Q: The target is an HTH luxR-type domain-containing protein from Alphaproteobacteria, possibly just one domain of it, and the binder is a nanobody.

Target sequence: MTGDDPLAVDADEEARLRELMRLLRKADAAAGAEEELIGEFRIPRSRIPERHIEGIRTLTKTEAAVLRFLGWGRANADIATLLVISENTVRVHLNNMCRKLELDGVRELNALAGLFFHPLT

Starting nanobody: QVQLVESGGGSVQAGGSLRLSCVASGDVSSFYWLGWFRQAPGKEREGVAALLVKYGDTYYADSVKGRFTVSLDNAKNTVYLQMNSLKPEDTALYYCAALDYEDAQKPGRELKFYWGQGTQVTVSA

Predicted complex (target, then binder):
């Protein structure tokens, strides 16, 4: 019988997440006024890996909105409703962004969106 | 509890215009998203137009793009749908909907729309 304790693992991960968010907030403050546009959204440059800067500048307004909701953890059906498009159209936008950002798939896109758009407390 | 009340529906001939209103009982500035849906008889409800309150961005279904305009008057707690160049295919019951700022933004929180009761728009050939 394994000695795994899901609460201990969750507590450790929660602590690491809390520390990551603290460091990100500190880095954002240190970066000051430097920002990059993702569509109409201004994001601190410190959140954006250098390799993605050019691809991010090619995102359309709708792609950026999809990416923002994705970063807030919204499912494709929710995004479709919020942007008044079909779920299939949402998937097309996701695929286009993966191509523009040279990502292997939507899972990597989700992680990047979370990095860009996770709200800081 | 937030209540949304639509008005401004009616009958009009093709090519005509109507302006729908949706008055909120709460402060509309507290919403993240405001939008209009419609449902024709025998069809599923579909999105028509949406507005992101904080950013001012607007979105439209392809079938209405260029003809419909969504806007917000914060002072009157009212969202509008200006419908121009109406077609018989626009005949439907039109619903106003709203999404709370916290519900839209928090990861893992289920979307909980507030809905109006609807206003009928009928466009004759």
């Amino acid at each position: 019988m394994t000695g795994d304790d899901p609460l201990a693992v969750d507590a450790d991960e929660e602590a690491r997440l809390r520390e990551l968010m603290r460091l990100l907030r500190k880095a954002d403050a240190a970066a000051g006024a430097e920002e990059e546009l993702i569509g109409e959204f201004r994001i601190p440059r410190s959140r954006i890996p250098e390799r993605h800067i050019e691809g991010i500048r090619t995102l359309t307004k709708t792609e950026a909105a999809v990416l923002r909701f994705l970063g807030w953890g919204r499912a494709n059906a929710d995004i479709a409703t919020l942007l008044v498009i079909s779920e299939n159209t949402v998937r097309v936008h996701l695929n286009n962004m993966c191509r523009k950002l040279e990502l292997d798939g939507v899972r990597e896109l989700n992680a990047l969106a979370g990095l860009f758009f996770h709200p800081l407390t | 509890q937030v209540q949304l009340v639509e008005s401004g529906g009616g009958s009009v001939q093709a090519g005509g215009s109507l302006r729908l209103s949706c008055v909120a009982s709460g402060d509309v500035s507290s919403f993240y998203w405001l939008g209009w849906f419609r449902q024709a008889p025998g069809k599923e409800r579909e999105g028509v137009a949406a507005l992101l309150v904080k950013y001012g961005d607007t979105y439209y279904a392809d079938s209405v793009k260029g003809r419909f305009t969504v806007s917000l008057d914060n002072a009157k707690n009212t969202v509008y749908l200006q419908m121009n160049s109406l077609k018989p295919e626009d005949t439907a019951l039109y619903y106003c909907a709203a999404l709370d700022y916290e519900d839209a933004q928090k990861p893992g929180r289920e979307l909980k729309f507030y809905w109006g009761q609807g206003t009928q728009v009928t466009v004759s050939a």

How does this design sit on the target?

A: All structures and effects on binding here are predicted by a model, not measured. Numbering runs sequentially along each chain and follows no antibody scheme.

The nanobody covers a largely helical surface. In CDR1, Y32 rests on target F69 and W72, while W33 lies against target L82 and hydrogen bonds to its backbone. In CDR2, Y55 meets target F41 and R68, D57 forms a salt bridge with target K61, and Y59 lies on target L83 and V84. CDR3 makes backbone hydrogen bonds to target R74, and its L111 and F113, along with framework F37, cover the target's D78, T81 and L82.

Q: The first step is the substitution Y59N, in CDR2. What happens?

A: The variant comes out level in the prediction, so the starting design remains the current lead. Asparagine touches target L83 and V84, as tyrosine does. A smaller, uncharged polar side chain can apparently stand in for the ring here.

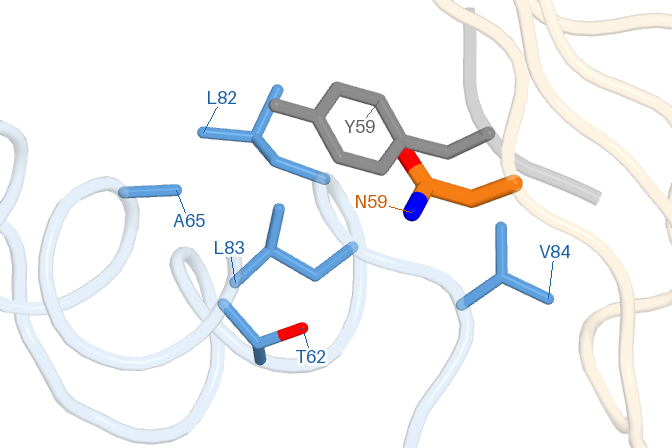
Y59N near target L83 and V84, with the old side chain gray, the new one orange and target residues blue. Only one of the repeated predictions is pictured each time, with dashes for its possible hydrogen bonds; the text follows the consensus of the predictions, so the two can differ.

Q: What about L111E, in CDR3?

A: It underperforms in silico and is dropped. Leucine lies against target R74, D78 and L82, but with glutamate the model finds no reliable pose. Although R74 might seem a partner for an acid, the likely cost is losing nonpolar contact with L82 and placing a negative charge beside D78.

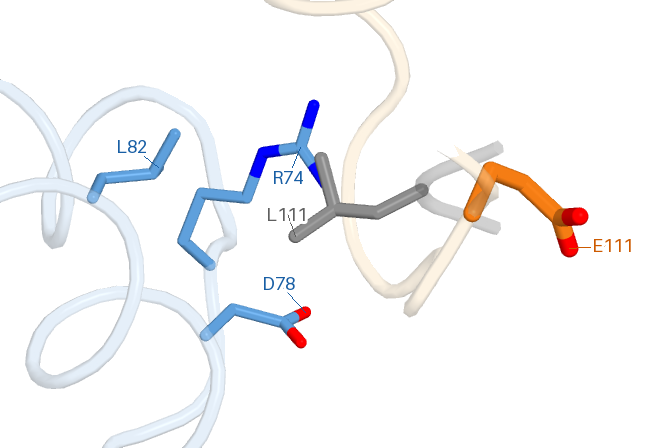
L111E with target R74, D78 and L82.

Q: And F113A, further along that loop?

A: This design is less likely to bind, by the model, and is set aside. Phenylalanine covers target T81 and L82, whereas the alanine variant cannot be placed with confidence. A methyl group probably leaves too much of that patch unfilled.

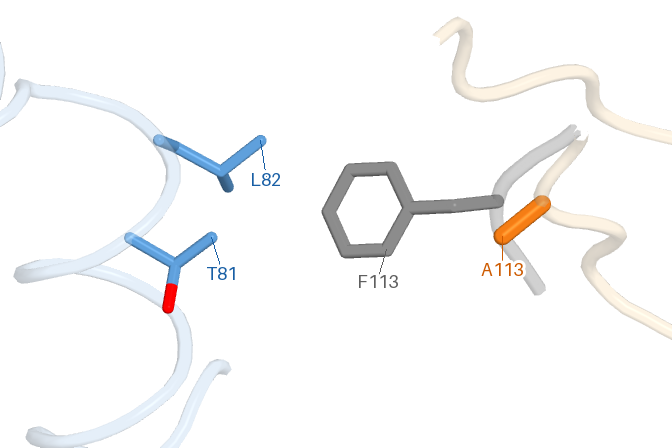
F113A near target T81 and L82, with the variant overlaid on the earlier pose.

Q: How does F113I do?

A: It is about equal by the score, so F113 stays. Isoleucine only grazes target T81, but the binder's L99 now reaches target L82. Taken with alanine, this suggests the position needs some hydrophobic bulk, though not necessarily a ring.

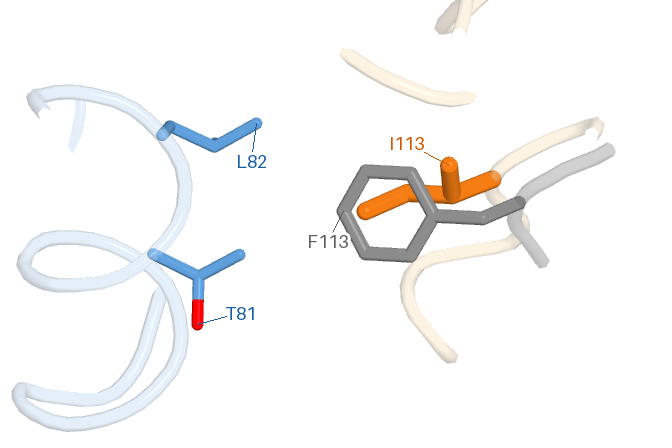
F113I with target T81 and L82.

Q: What does W33Y do in CDR1?

A: It performs much the same in silico, and the current lead keeps W33. Like tryptophan, tyrosine lies against target L82 and hydrogen bonds to its backbone. Both offer an aromatic face and a hydrogen bond donor, which may explain the tie.

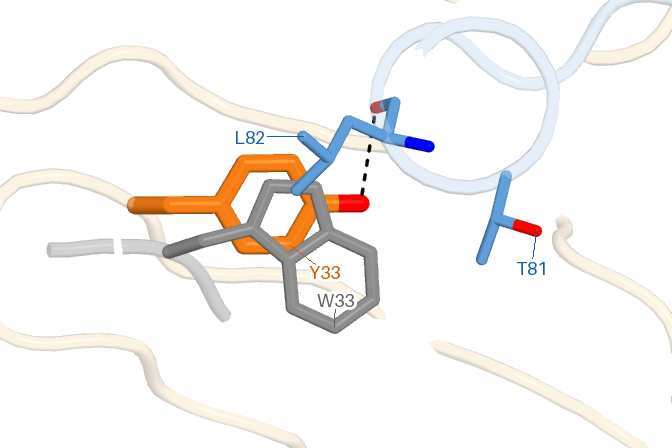
W33Y with target T81 and L82.

Q: What follows from A50V, in CDR2?

A: It comes out far behind in the prediction and is discarded. Alanine makes only glancing contact with target L82 and V84, and valine leaves the model without a dependable pose. There may be no room for a branched side chain, either against the target or among the binder's own residues.

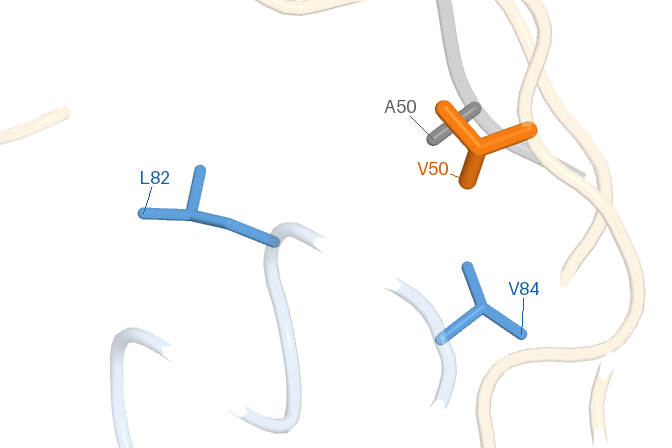
A50V with target L82 and V84.

Q: How does the CDR3 pair K106S+P107M fare?

A: It outperforms the starting design in silico and becomes the current lead. K106 has a backbone hydrogen bond to target R74, which S106 merely brushes, and position 107 hardly touches target W72 as either proline or methionine. These contacts don't explain the gain. Removing a positive charge near R74 or freeing the backbone from proline could help, but neither substitution can be credited alone.

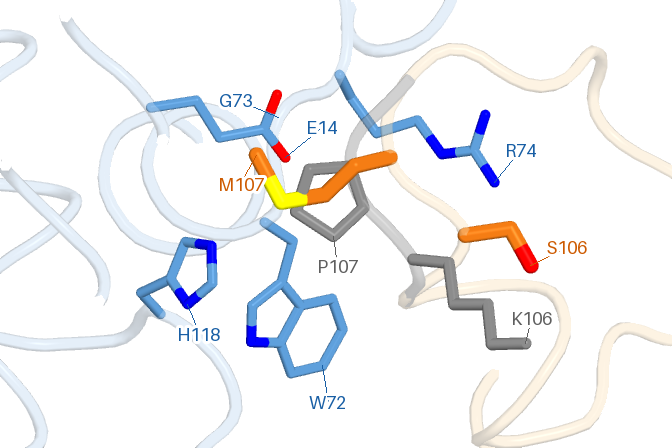
K106S+P107M near target W72, G73 and R74.

Q: On that design, what does Y59K do?

A: The result is far inferior by the score, so Y59 stays. Tyrosine rests on target L83, while the lysine variant has no trustworthy pose. Since neutral asparagine is tolerated earlier, a positive charge beside nonpolar L83 and near target K61 is a plausible problem.

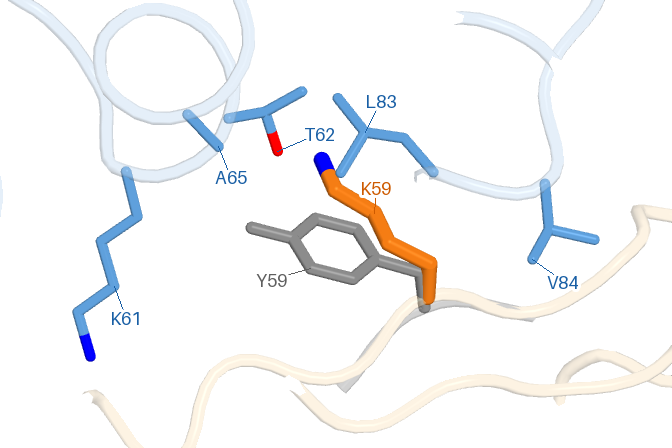
Y59K near target K61, L83 and V84, with the variant overlaid on the earlier pose.

Q: And A104V, in CDR3?

A: The variant is more likely to bind, by the model, and takes over as the current lead. Alanine touches target W72 and makes a backbone hydrogen bond to target R74. Valine keeps both and also reaches target F69, so its extra methyl groups probably fill space against this aromatic pair.

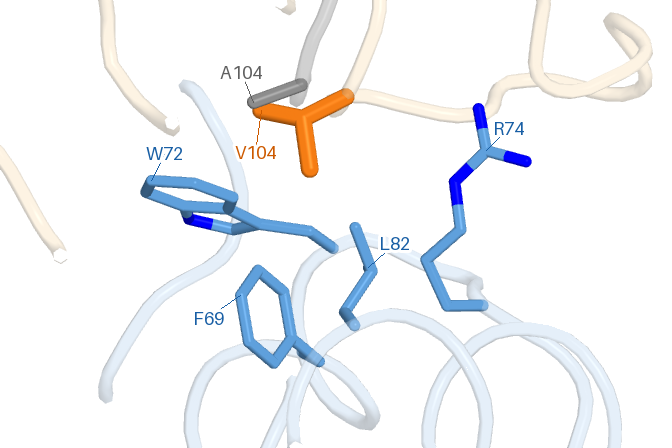
A104V with target F69, W72, R74 and L82.

Q: K54E reverses a charge in CDR2. With what result?

A: It comes out ahead in the prediction and is carried forward. Lysine has no consistent target contact, whereas glutamate forms a salt bridge with target R68. That pairing is the likely benefit, though other contacts shift too. The binder's Y55 leaves R68 and meets target E40, M107 settles on target W72, and D103 loses its backbone hydrogen bond to target R74.

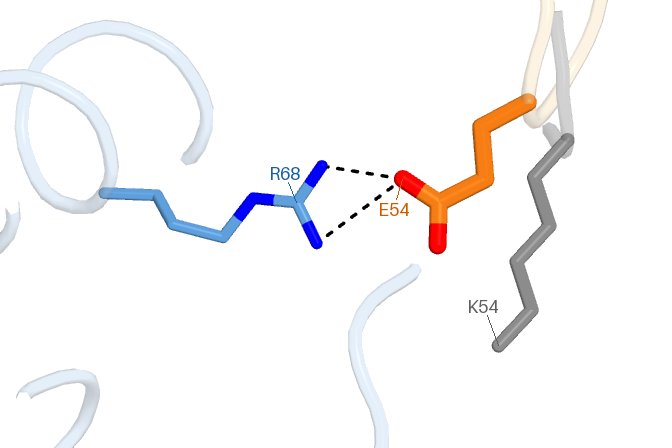
K54E with target R68.

Q: What about its neighbor, with Y55T?

A: This is superior by the score and becomes the current lead. Threonine touches target E40 and F41, just as tyrosine does, so the explanation may lie nearby. The binder's E54 now reaches F41, Y101 meets target W72, and Q105 gains a backbone hydrogen bond to target R74. Meanwhile, Y32 loses a hydrogen bond to target R68, S106 loses one to R74, and M107 comes off W72. The smaller side chain perhaps lets the loops seat differently.

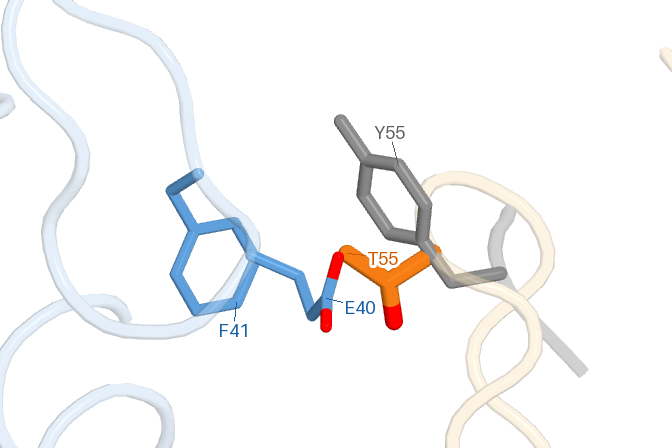
Y55T with target E40 and F41.

Q: What happens with Y59W+R109Y, in CDR2 and CDR3?

A: The pair underperforms badly in silico and is not kept. In the current lead, Y59 lies on target T62 and L83, and R109 makes a backbone hydrogen bond to target R74. The variant yields no convincing pose. Tryptophan might crowd its site, or tyrosine might disturb CDR3, but their effects cannot be separated.

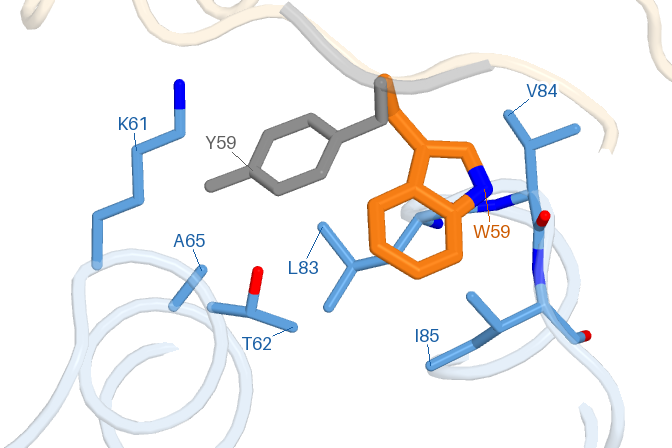
Y59W near target T62 and L83, with the variant overlaid on the earlier pose.

Q: And Y59L on its own?

A: It is much less likely to bind, by the model, so tyrosine stays again. The contacts with target T62 and L83 give way to an uncertain pose, suggesting that hydrophobicity alone is not enough. Tyrosine and asparagine are both uncharged with a polar end, which may be what the site favors, although asparagine is tested only in the starting design.

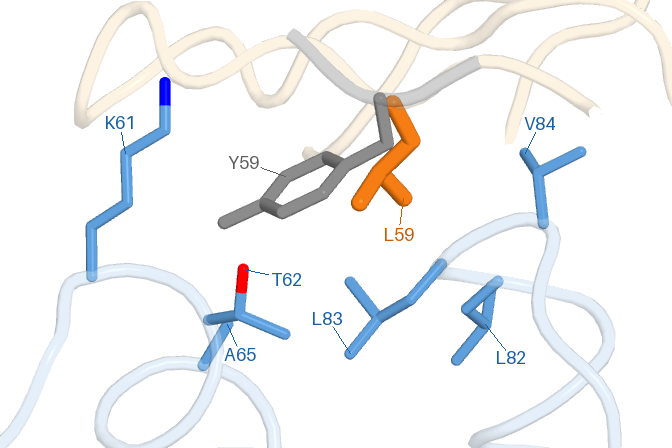
Y59L near target T62 and L83, with the variant overlaid on the earlier pose.

Q: How does L111M compare?

A: It finishes roughly even in the prediction, and L111 is retained. Methionine keeps leucine's contacts with target R74, D78 and L82 and adds T81. Elsewhere in CDR3, D103 gains a hydrogen bond to the target and M107 touches target W72, while Q105 and S106 lose hydrogen bonds. Set against glutamate, the result suggests that nonpolar character matters more here than exact shape.

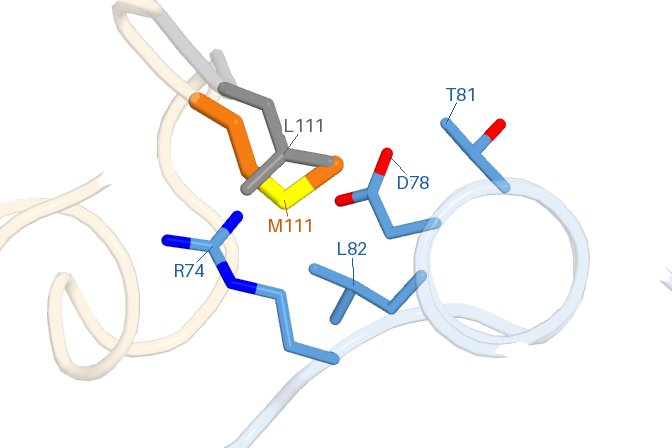
L111M with target R74, D78, T81 and L82.

Q: What does Y32L do in CDR1?

A: It is inferior by the score, and Y32 stays. Leucine still touches target F69 and W72, but a flat ring may suit those aromatics better. CDR3 also shifts: S106 trades its hydrogen bonds to the target's W72 and G73 backbone for one to R74, Q105 loses its bond to R74, and V104 and M107 pick up contacts. Either effect could contribute.

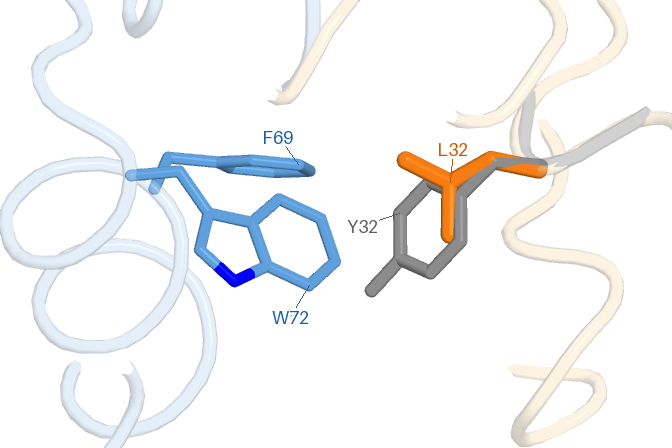
Y32L with target F69 and W72, with the old binder overlaid on the new pose.

Q: And E54P, in CDR2?

A: It comes out behind in the prediction and is dropped. Glutamate lies against target F41 and pairs with target R68, while proline only skims target E40. The binder's L52, Y101 and Q105 also lose contacts, though S106 and M107 gain some. With lysine also ranking below glutamate, the salt bridge looks valuable, although proline may additionally distort the loop.

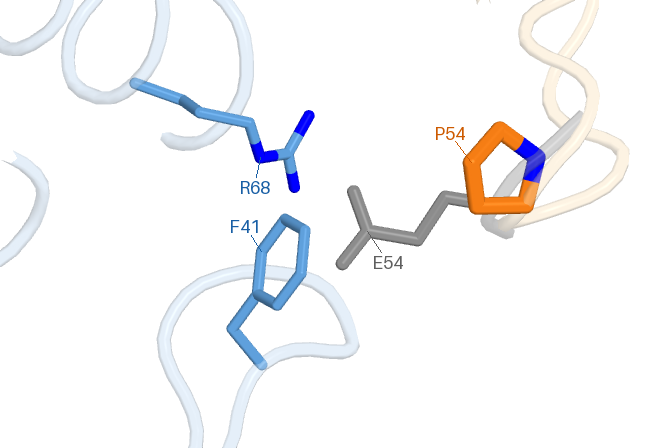
E54P with target F41 and R68.

Q: Which design is best overall?

A: The one carrying K54E+Y55T+A104V+K106S+P107M. By the model, it is far more likely to bind than the starting design, and its predicted interface is confident.

Final nanobody: QVQLVESGGGSVQAGGSLRLSCVASGDVSSFYWLGWFRQAPGKEREGVAALLVETGDTYYADSVKGRFTVSLDNAKNTVYLQMNSLKPEDTALYYCAALDYEDVQSMGRELKFYWGQGTQVTVSA

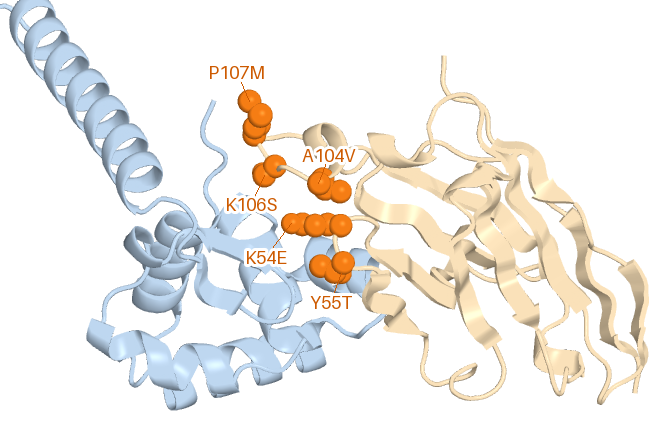
The final complex, with the target pale blue, the binder pale orange and side chains that differ from the start as orange spheres.

Q: What does this target want from a binder?

A: The predictions favor covering two hydrophobic patches. Target F69 and W72 suit an aromatic at binder position 32 and valine at 104, with L52, Y101 and Q105 alongside. Target T81 and L82 suit an aromatic hydrogen bond donor at 33 and sizable nonpolar residues at 111 and 113, next to F37.

Around these, the predictions favor glutamate at 54 facing target R68, the compact threonine at 55, and tyrosine or possibly asparagine at 59. CDR3 hydrogen bonds to the target's W72 to R74 stretch, largely through its backbone, with serine at 106 and methionine at 107 supported only as a pair.

They argue against valine in place of the small A50, an acid at 111, alanine at 113, leucine at 32, lysine or proline at 54, lysine or leucine at 59, and the combination Y59W+R109Y.